Nanobody edits at a thioredoxin interface

Target, thioredoxin from Alicyclobacillaceae: MEEIRTSDRYREAVQSGRVVVEFYATWCPDCRRIEPYLGEWEEKYRGQFTLIRVNRDEVPELAEELQILGIPTFLVYDQGREVKRLFSRDAKSKEQVEQFLDKAYA

Starting binder, a 118-residue nanobody: ELQLVESGGGLVQAGGSLTVSCAASGFTISDYDTGWSRQAPGKERELVAYIDDDGDIWYEDTVKGRFTISRDNAKNTLYLQMNSLKPEDTAMYYCARYELGDVDVYYWGQGTQVTVSG

Predicted structure:
């Protein structure tokens, strides 16, 4: 799973295909709760979309630009355009995130 | 006025124990998710232990079995009991109140330094 470390790489990574982005922080309880499942999700959704991550504290200007107001936040891109967003209030469990990912491009 | 004040940090020998405290004012500590994070020099602040408003507890893997988070509702205080301390536990320790929703709000204390010498 790619870790995005710059705004330029972010724009390159999301500009084509189907990409889902998790914004997170290392001090975030809900982020740590779902962290064990990220590898499982990358495999489960292989062939549907690419899953990538951004540490908001490493790229704070990007998080501000995209209005990431809580963490974790999932952004869904289709051909470089954000089409859906899962807010942190709805991203607190494996089940909540999986329900969103299952329907990300539906 | 909402405040979180950490105390109890200090210098301790490897293998020793230390308890840090977080006195809360302006809110009832058991009504919120709360936790301890630490930040070592040159590193990111990382969650160490967390207790939600239902009393469910989470620990980071490297502290499991050594650290215990608890709260005393009568004193409105959050605790972290640290046993079997190692030099790698050296950090500034921060308590936090979490308010997680559409817009997440985090309240941090000023921190208390824990230094473990070997």
């Amino acid at each position: 799973m790619e870790e995005i470390r710059t705004s330029d790489r972010y724009r390159e990574a999301v500009q084509s295909g189907r990409v889902v982005v998790e914004f997170y922080a290392t001090w975030c309880p809900d982020c740590r709760r779902i962290e064990p499942y990220l590898g499982e999700w990358e495999e489960k959704y292989r062939g549907q979309f690419t899953l990538i991550r951004v540490n908001r504290d490493e790229v704070p200007e990007l998080a501000e630009e995209l209005q990431i107001l809580g963490i974790p936040t999932f952004l869904v891109y289709d051909q470089g355009r954000e089409v859906k967003r899962l807010f942190s209030r709805d991203a607190k469990s494996k089940e909540q995130v999986e329900q969103f990912l299952d329907k990300a491009y539906a | 006025e909402l405040q979180l004040v950490e105390s109890g940090g200090g210098l301790v020998q490897a293998g020793g124990s230390l308890t840090v405290s977080c006195a809360a004012s302006g809110f009832t500590i058991s009504d919120y998710d709360t936790g301890w994070s630490r930040q070592a020099p040159g590193k990111e602040r990382e969650l160490v232990a967390y207790i939600d408003d239902d009393g469910d507890i989470w620990y980071e893997d490297t502290v499991k079995g050594r650290f215990t988070i608890s709260r005393d509702n009568a004193k409105n205080t959050l605790y972290l009991q640290m046993n079997s301390l190692k030099p790698e536990d050296t950090a500034m320790y921060y308590c936090a109140r979490y308010e997680l929703g559409d817009v997440d709000v985090y309240y941090w204390g000023q921190g208390t330094q824990v230094t473990v010498s070997g």

All structures and binding effects described here are computed, and none has been measured in the lab. Residues are numbered sequentially along each chain, not by an antibody scheme.

The site on the target takes in T26 to R33, where a loop carrying W27 runs into a helix at P29. It also includes loop residues L69 to I71, S88, R89 and K92, and a patch formed by N55, D57 and E58. In the starting model, the binder's CDR3 meets W27, P29 and the L69 and R89 loops, while its CDR2 rests on P29 and R32. The framework contributes too: binder R45 and L47 hydrogen-bond through their backbones to target T26, and binder L47 and W108 lie against target W27. Each round edits the baseline, meaning the best design so far.

Round 1. D102→G removes a binder CDR3 side chain that lies against target R89 and forms a salt bridge with it. With this edit, predicted binding weakens, and the baseline stays. The variant cannot be placed reliably on the target, so its contacts are unknown. Glycine has no charge to offer the arginine, and it may also loosen the loop.

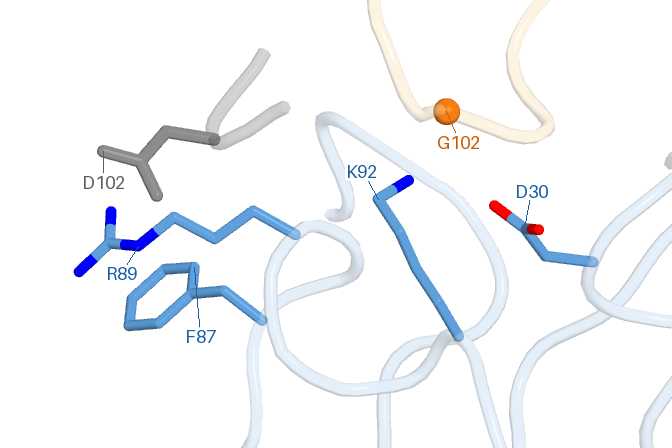
D102→G overlaid on the baseline pose, with the old side chain in gray, the new residue in orange, and target D30, F87, R89 and K92 in blue. Only one of the repeated predictions is pictured each time, with dashes for its possible hydrogen bonds; the text goes by what most predictions agree on, which may be fewer bonds.

Round 2. Y106→D puts an acid in place of a CDR3 tyrosine that rests against target W27. The model reports impaired binding to the target, and the edit is dropped. No dependable pose emerges. A carboxylate is probably a poor neighbour for the tryptophan ring, since a charged group pays heavily for giving up its water.

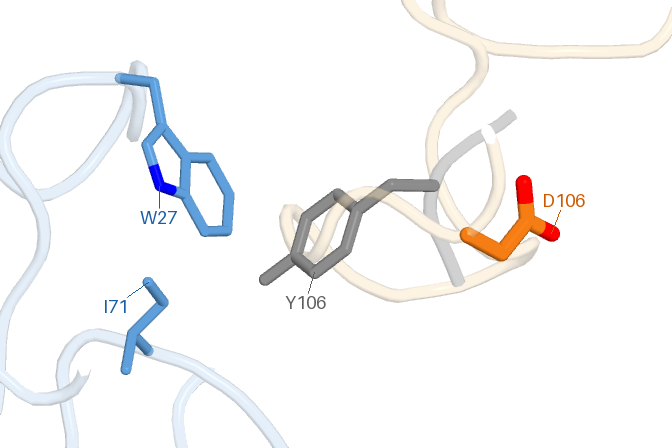
Y106→D, shown with target W27 and I71.

Round 3. Y106→T exchanges the same tyrosine beside target W27 for a small, branched, neutral residue. The variant is predicted to be a better binder than the baseline and takes its place. Binder T106 still touches target W27, so this contact does not require an aromatic ring. Threonine may fit the space more easily than tyrosine while avoiding the charge of aspartate. A like-charge approach between binder E44 and target D57 also disappears in this model, though its part in the gain is unclear.

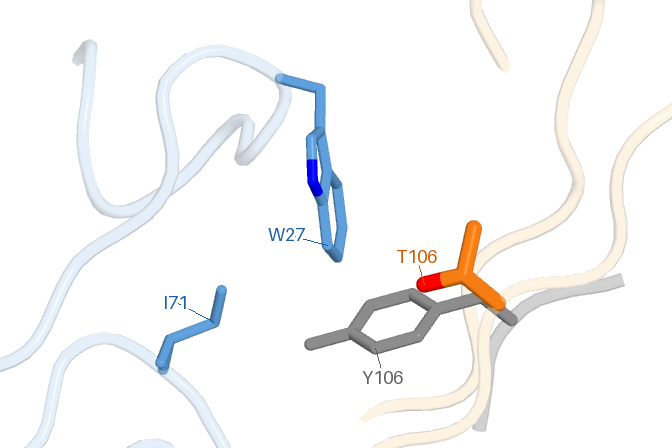
Y106→T, shown with target W27 and I71.

Round 4. G101→L adds a hydrophobic side chain at a CDR3 glycine that only grazes target S88 and R89. With this edit, the binder is expected to bind less tightly, so G101 stays. The model settles on no clear binding arrangement. The loop may need a backbone shape that glycine allows, or it may lack room for leucine.

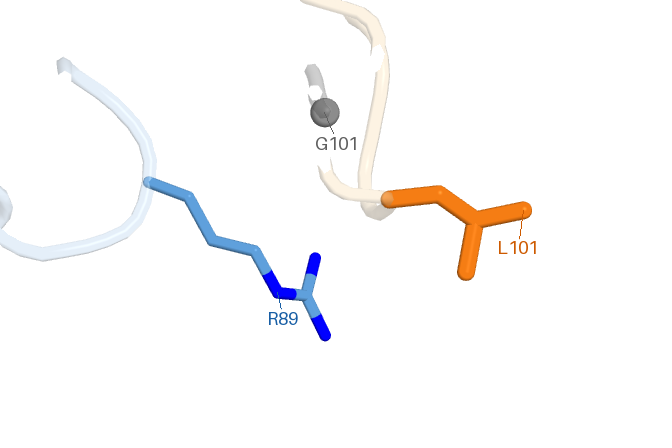
G101→L, shown with target R89.

Round 5. D102→W + V103→M changes two CDR3 neighbours: the aspartate paired with target R89 and the valine lying against target L69. Predicted binding weakens sharply, and neither edit is kept. The new contacts cannot be read with confidence. Losing the salt bridge while enlarging both side chains plausibly disrupts the loop's fit, but the two effects cannot be separated.

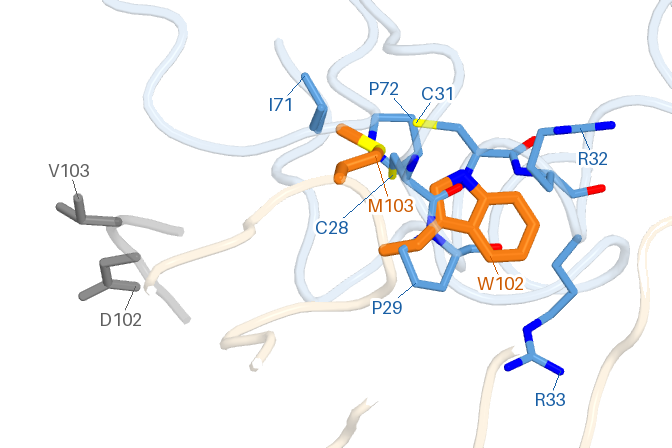
D102→W + V103→M overlaid on the baseline pose, with target residues including P29, R32, R33 and I71.

Round 6. D102→E keeps the negative charge that pairs with target R89 and lengthens the side chain by one carbon. The computed result is impaired binding, and the baseline is unchanged. There is no trustworthy pose to inspect. Since both glycine and glutamate fall short, the position seems to favor the particular reach or backbone preference of aspartate, and charge alone is apparently not enough.

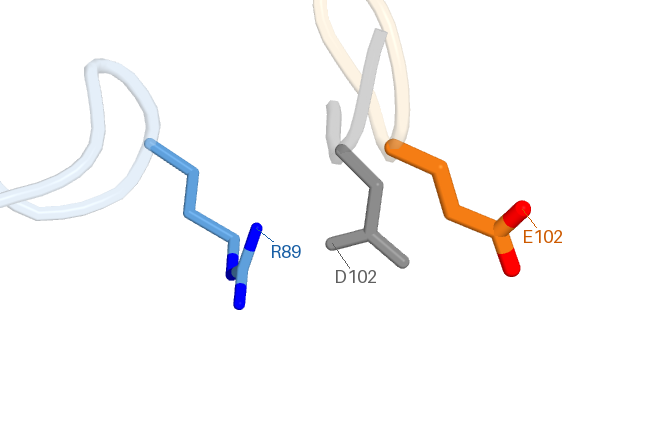
D102→E, shown with target R89.

Round 7. W58→E + T106→W replaces the CDR2 tryptophan lying against target R32 and the CDR3 threonine touching target W27. The variant is modelled as a far worse binder than the baseline and is set aside. Its placement is uncertain. Glutamate could in principle pair with arginine, but it gives up the broad ring face that an arginine can rest on. Tryptophan at binder position 106 may also crowd target W27. Either edit, or both, could account for the loss.

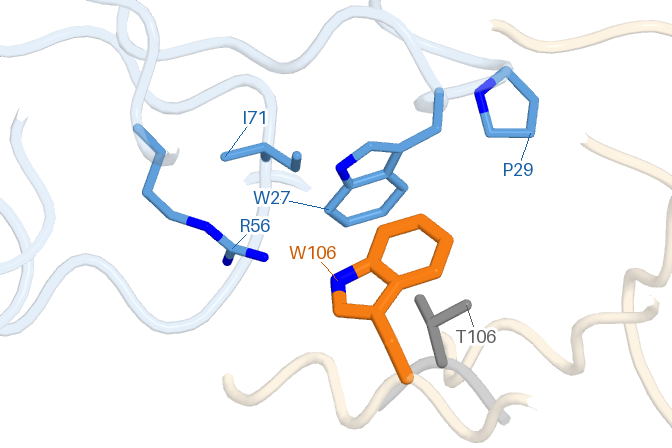
The T106→W edit of this pair, shown with target W27, P29, R56 and I71.

Round 8. V103→K + D104→I alters the CDR3 stretch along the target's L69 loop. Binder V103 touches target L69. Binder D104 pairs backbone to backbone with that leucine, rests on target G70, and hydrogen-bonds to target S88 and the backbone of I71. With both edits, the binder is expected to bind less tightly, and the baseline stands. No reliable pose is found. Isoleucine cannot make side-chain hydrogen bonds, and lysine brings charge to a nonpolar contact, so both are plausible costs.

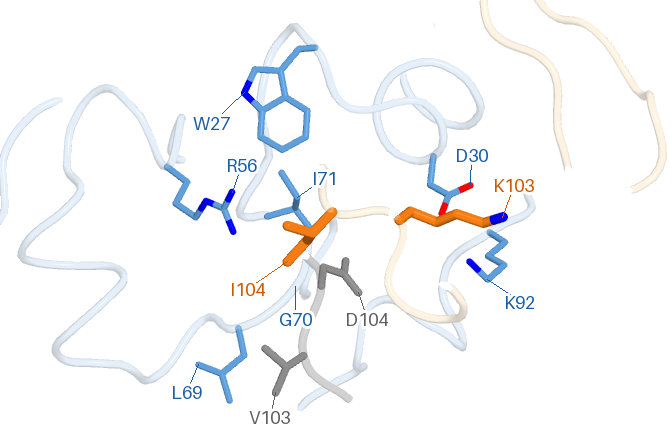
V103→K + D104→I overlaid on the baseline pose, with target residues including W27, L69, G70 and I71.

Round 9. L100→Q substitutes an amide for a CDR3 leucine that makes only glancing contact with target D30 and K92. Predicted binding improves greatly, and the variant becomes the baseline, carrying T106 with it. Binder Q100 hydrogen-bonds to both target residues. An amide can donate a hydrogen bond to aspartate and accept one from lysine, which probably explains why it suits this charged patch better than leucine does.

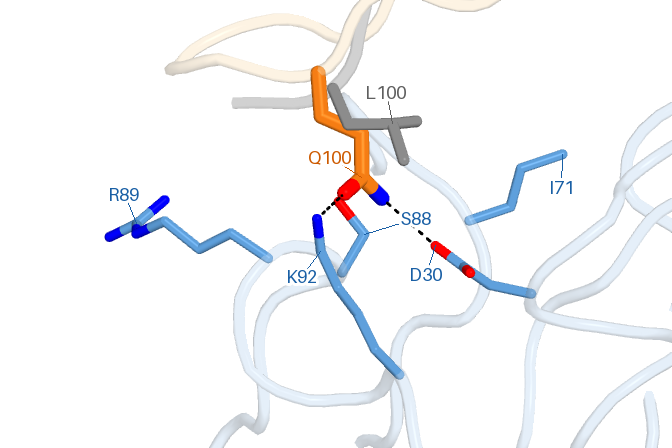
L100→Q, shown with target D30, I71, S88, R89 and K92.

Round 10. D104→Y places a large ring where the binder's aspartate meets target L69, G70, I71 and S88. The model reports severely impaired binding, and the edit is discarded. The variant has no well-defined pose. Tyrosine is probably too long to reproduce the close hydrogen bonding of aspartate to the target's I71 backbone and S88.

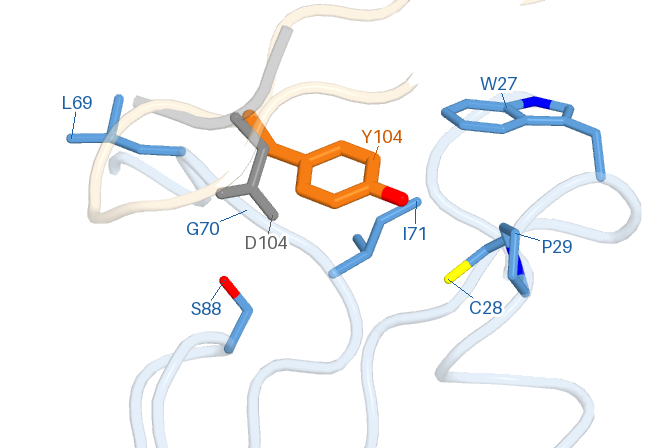
D104→Y, shown with target residues including L69, G70, I71 and S88.

Round 11. Y98→W enlarges the CDR3 aromatic that sits against target W27 and P29. The variant is predicted to be a much worse binder than the baseline, so Y98 stays. Binder W98 touches the same target residues, and the contacts therefore do not explain the loss. The larger ring may fit less well among its neighbours.

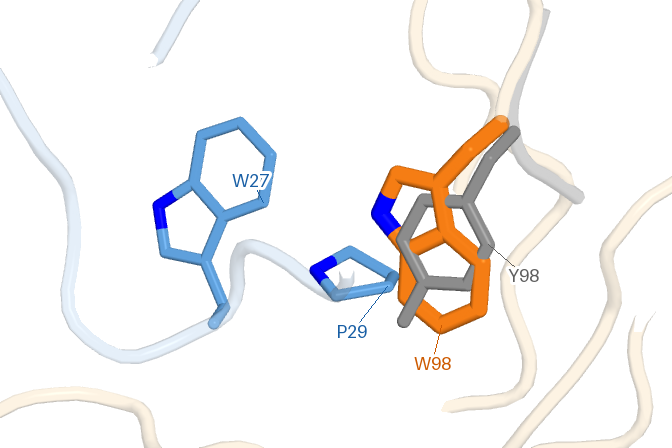
Y98→W, shown with target W27 and P29.

Round 12. Y98→I + D102→Y replaces the tyrosine on target W27 and P29, along with an aspartate that in this baseline only brushes target L69 and R89. With these edits, the binder is expected to bind far less tightly, and both are dropped. The model offers no firm placement. Isoleucine lacks a flat face for the target's rings, and tyrosine at binder position 102 removes a charge near target R89, but neither can be singled out as the cause.

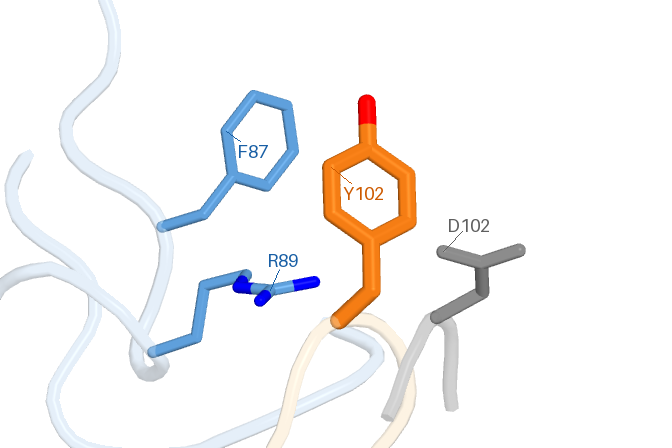
The D102→Y edit of this pair, shown with target F87 and R89.

Round 13. Y98→N + G101→S puts small polar residues in place of the tyrosine on target W27 and P29 and the glycine that lightly contacts target R89. Predicted binding weakens greatly, and the baseline is retained. The new contacts are unresolved. Asparagine would cover less of the target's nonpolar surface, and serine may restrict the loop, though their shares of the loss are unknown.

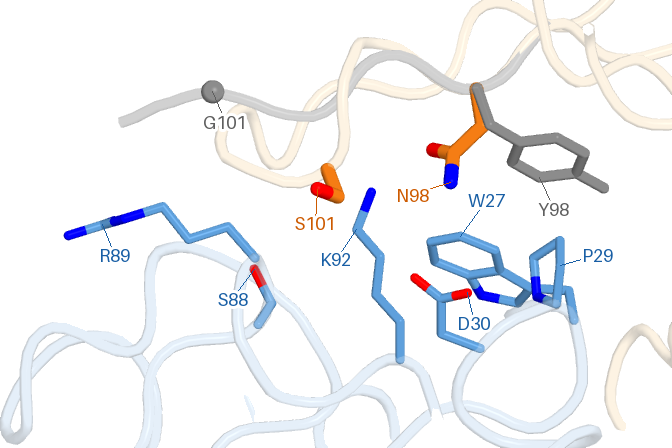
Y98→N + G101→S overlaid on the baseline pose, with target residues including W27, P29, S88 and R89.

Round 14. D33→T + Q100→T changes a CDR1 aspartate with no consistent target contact and the CDR3 glutamine bonded to target D30 and K92. The computed result is improved binding, and both edits enter the baseline. Binder T33 now rests against target P29. Binder T100 lies against target K92 and hydrogen-bonds to it, with no bond to target D30. The gain could come from the added contact with proline, a closer fit to lysine, or both.

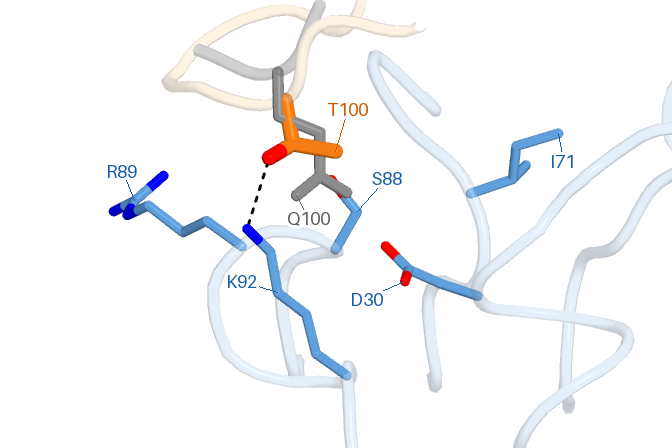
The Q100→T edit of this pair, shown with target D30, I71, S88, R89 and K92.

Round 15. T100→L restores the starting leucine in place of the threonine bonded to target K92, leaving binder T33 as it is. The variant is modelled as a far worse binder than the baseline and is not kept. Leucine again only skims target D30 and K92, and a new hydrogen bond from the binder's G101 backbone to target S88 does not compensate. Together with round 9, this suggests that position 100 needs a side chain able to hydrogen-bond to the charged patch.

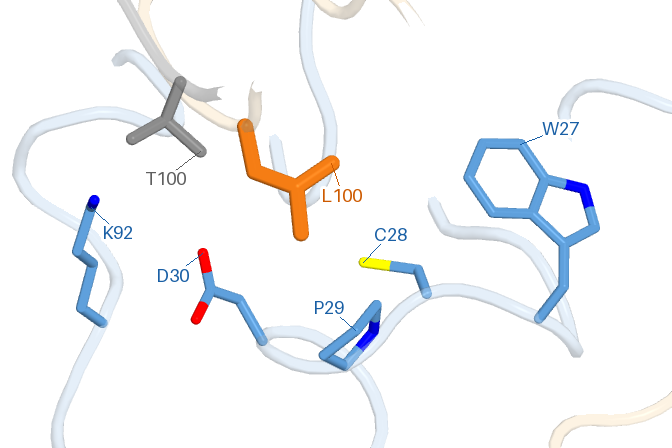
T100→L, shown with target W27, C28, P29, D30 and K92.

Round 16. W58→R + T100→F replaces the CDR2 tryptophan on target R32 and the CDR3 threonine bonded to target K92. With this pair, the binder is expected to bind much less tightly, and the baseline stays. No convincing pose results. Arginine would bring a like charge toward target R32, and the phenylalanine side chain cannot keep threonine's hydrogen bond, so either may contribute.

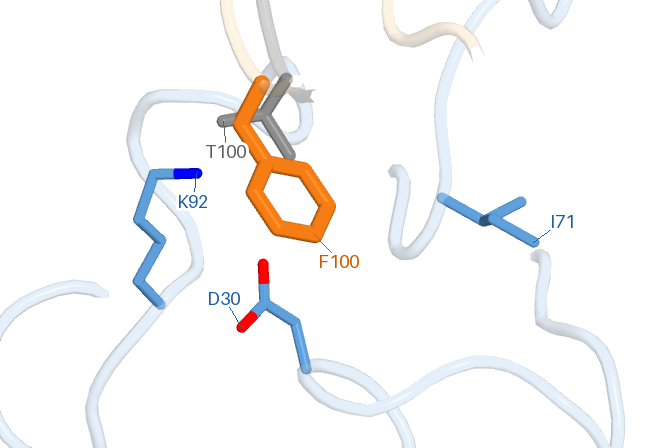
The T100→F edit of this pair, shown with target D30, I71 and K92.

The best design is the baseline from round 14, which differs from the start by D33→T + L100→T + Y106→T. It is predicted to bind far better than the starting nanobody, and confidence in its modelled interface is moderate.

Final binder: ELQLVESGGGLVQAGGSLTVSCAASGFTISDYTTGWSRQAPGKERELVAYIDDDGDIWYEDTVKGRFTISRDNAKNTLYLQMNSLKPEDTAMYYCARYETGDVDVTYWGQGTQVTVSG

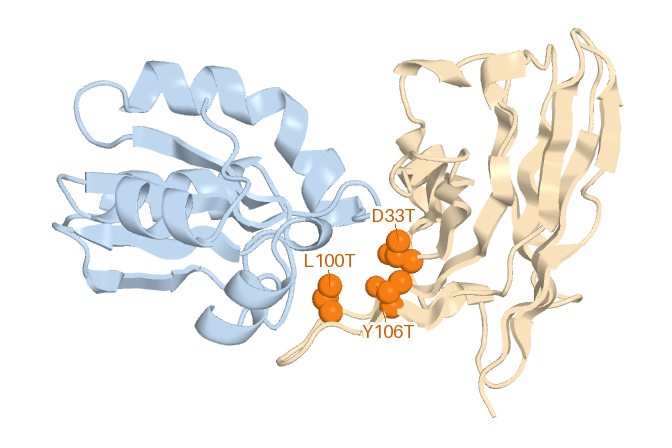
The whole final complex, with the target in pale blue, the binder in pale orange, and the side chains that differ from the start as orange spheres.

The predictions favor a binder that covers target W27 and P29 with uncharged side chains of suitable size. Binder L47 and Y98 touch both, T106 and W108 meet the tryptophan, and T33 and Y50 meet the proline. Tyrosine is preferred to tryptophan at 98, and threonine to tyrosine or aspartate at 106. The evidence for binder T33, and for binder W58 against target R32, comes only from paired edits, while Y50 and the framework contacts are untested.

Around that patch, the predictions favor compact polar groups in CDR3. Position 100 needs a neutral hydrogen-bonding side chain, threonine or glutamine, facing target K92. Aspartate is favored at 102 for target R89 and at 104 for target S88 and the I71 backbone, with glycine kept at 101 and valine at 103 against target L69. The changes to avoid are hydrophobic residues at 100, added bulk at 98, 101 or 104, an acid at 106, and replacement of D102, even by glutamate.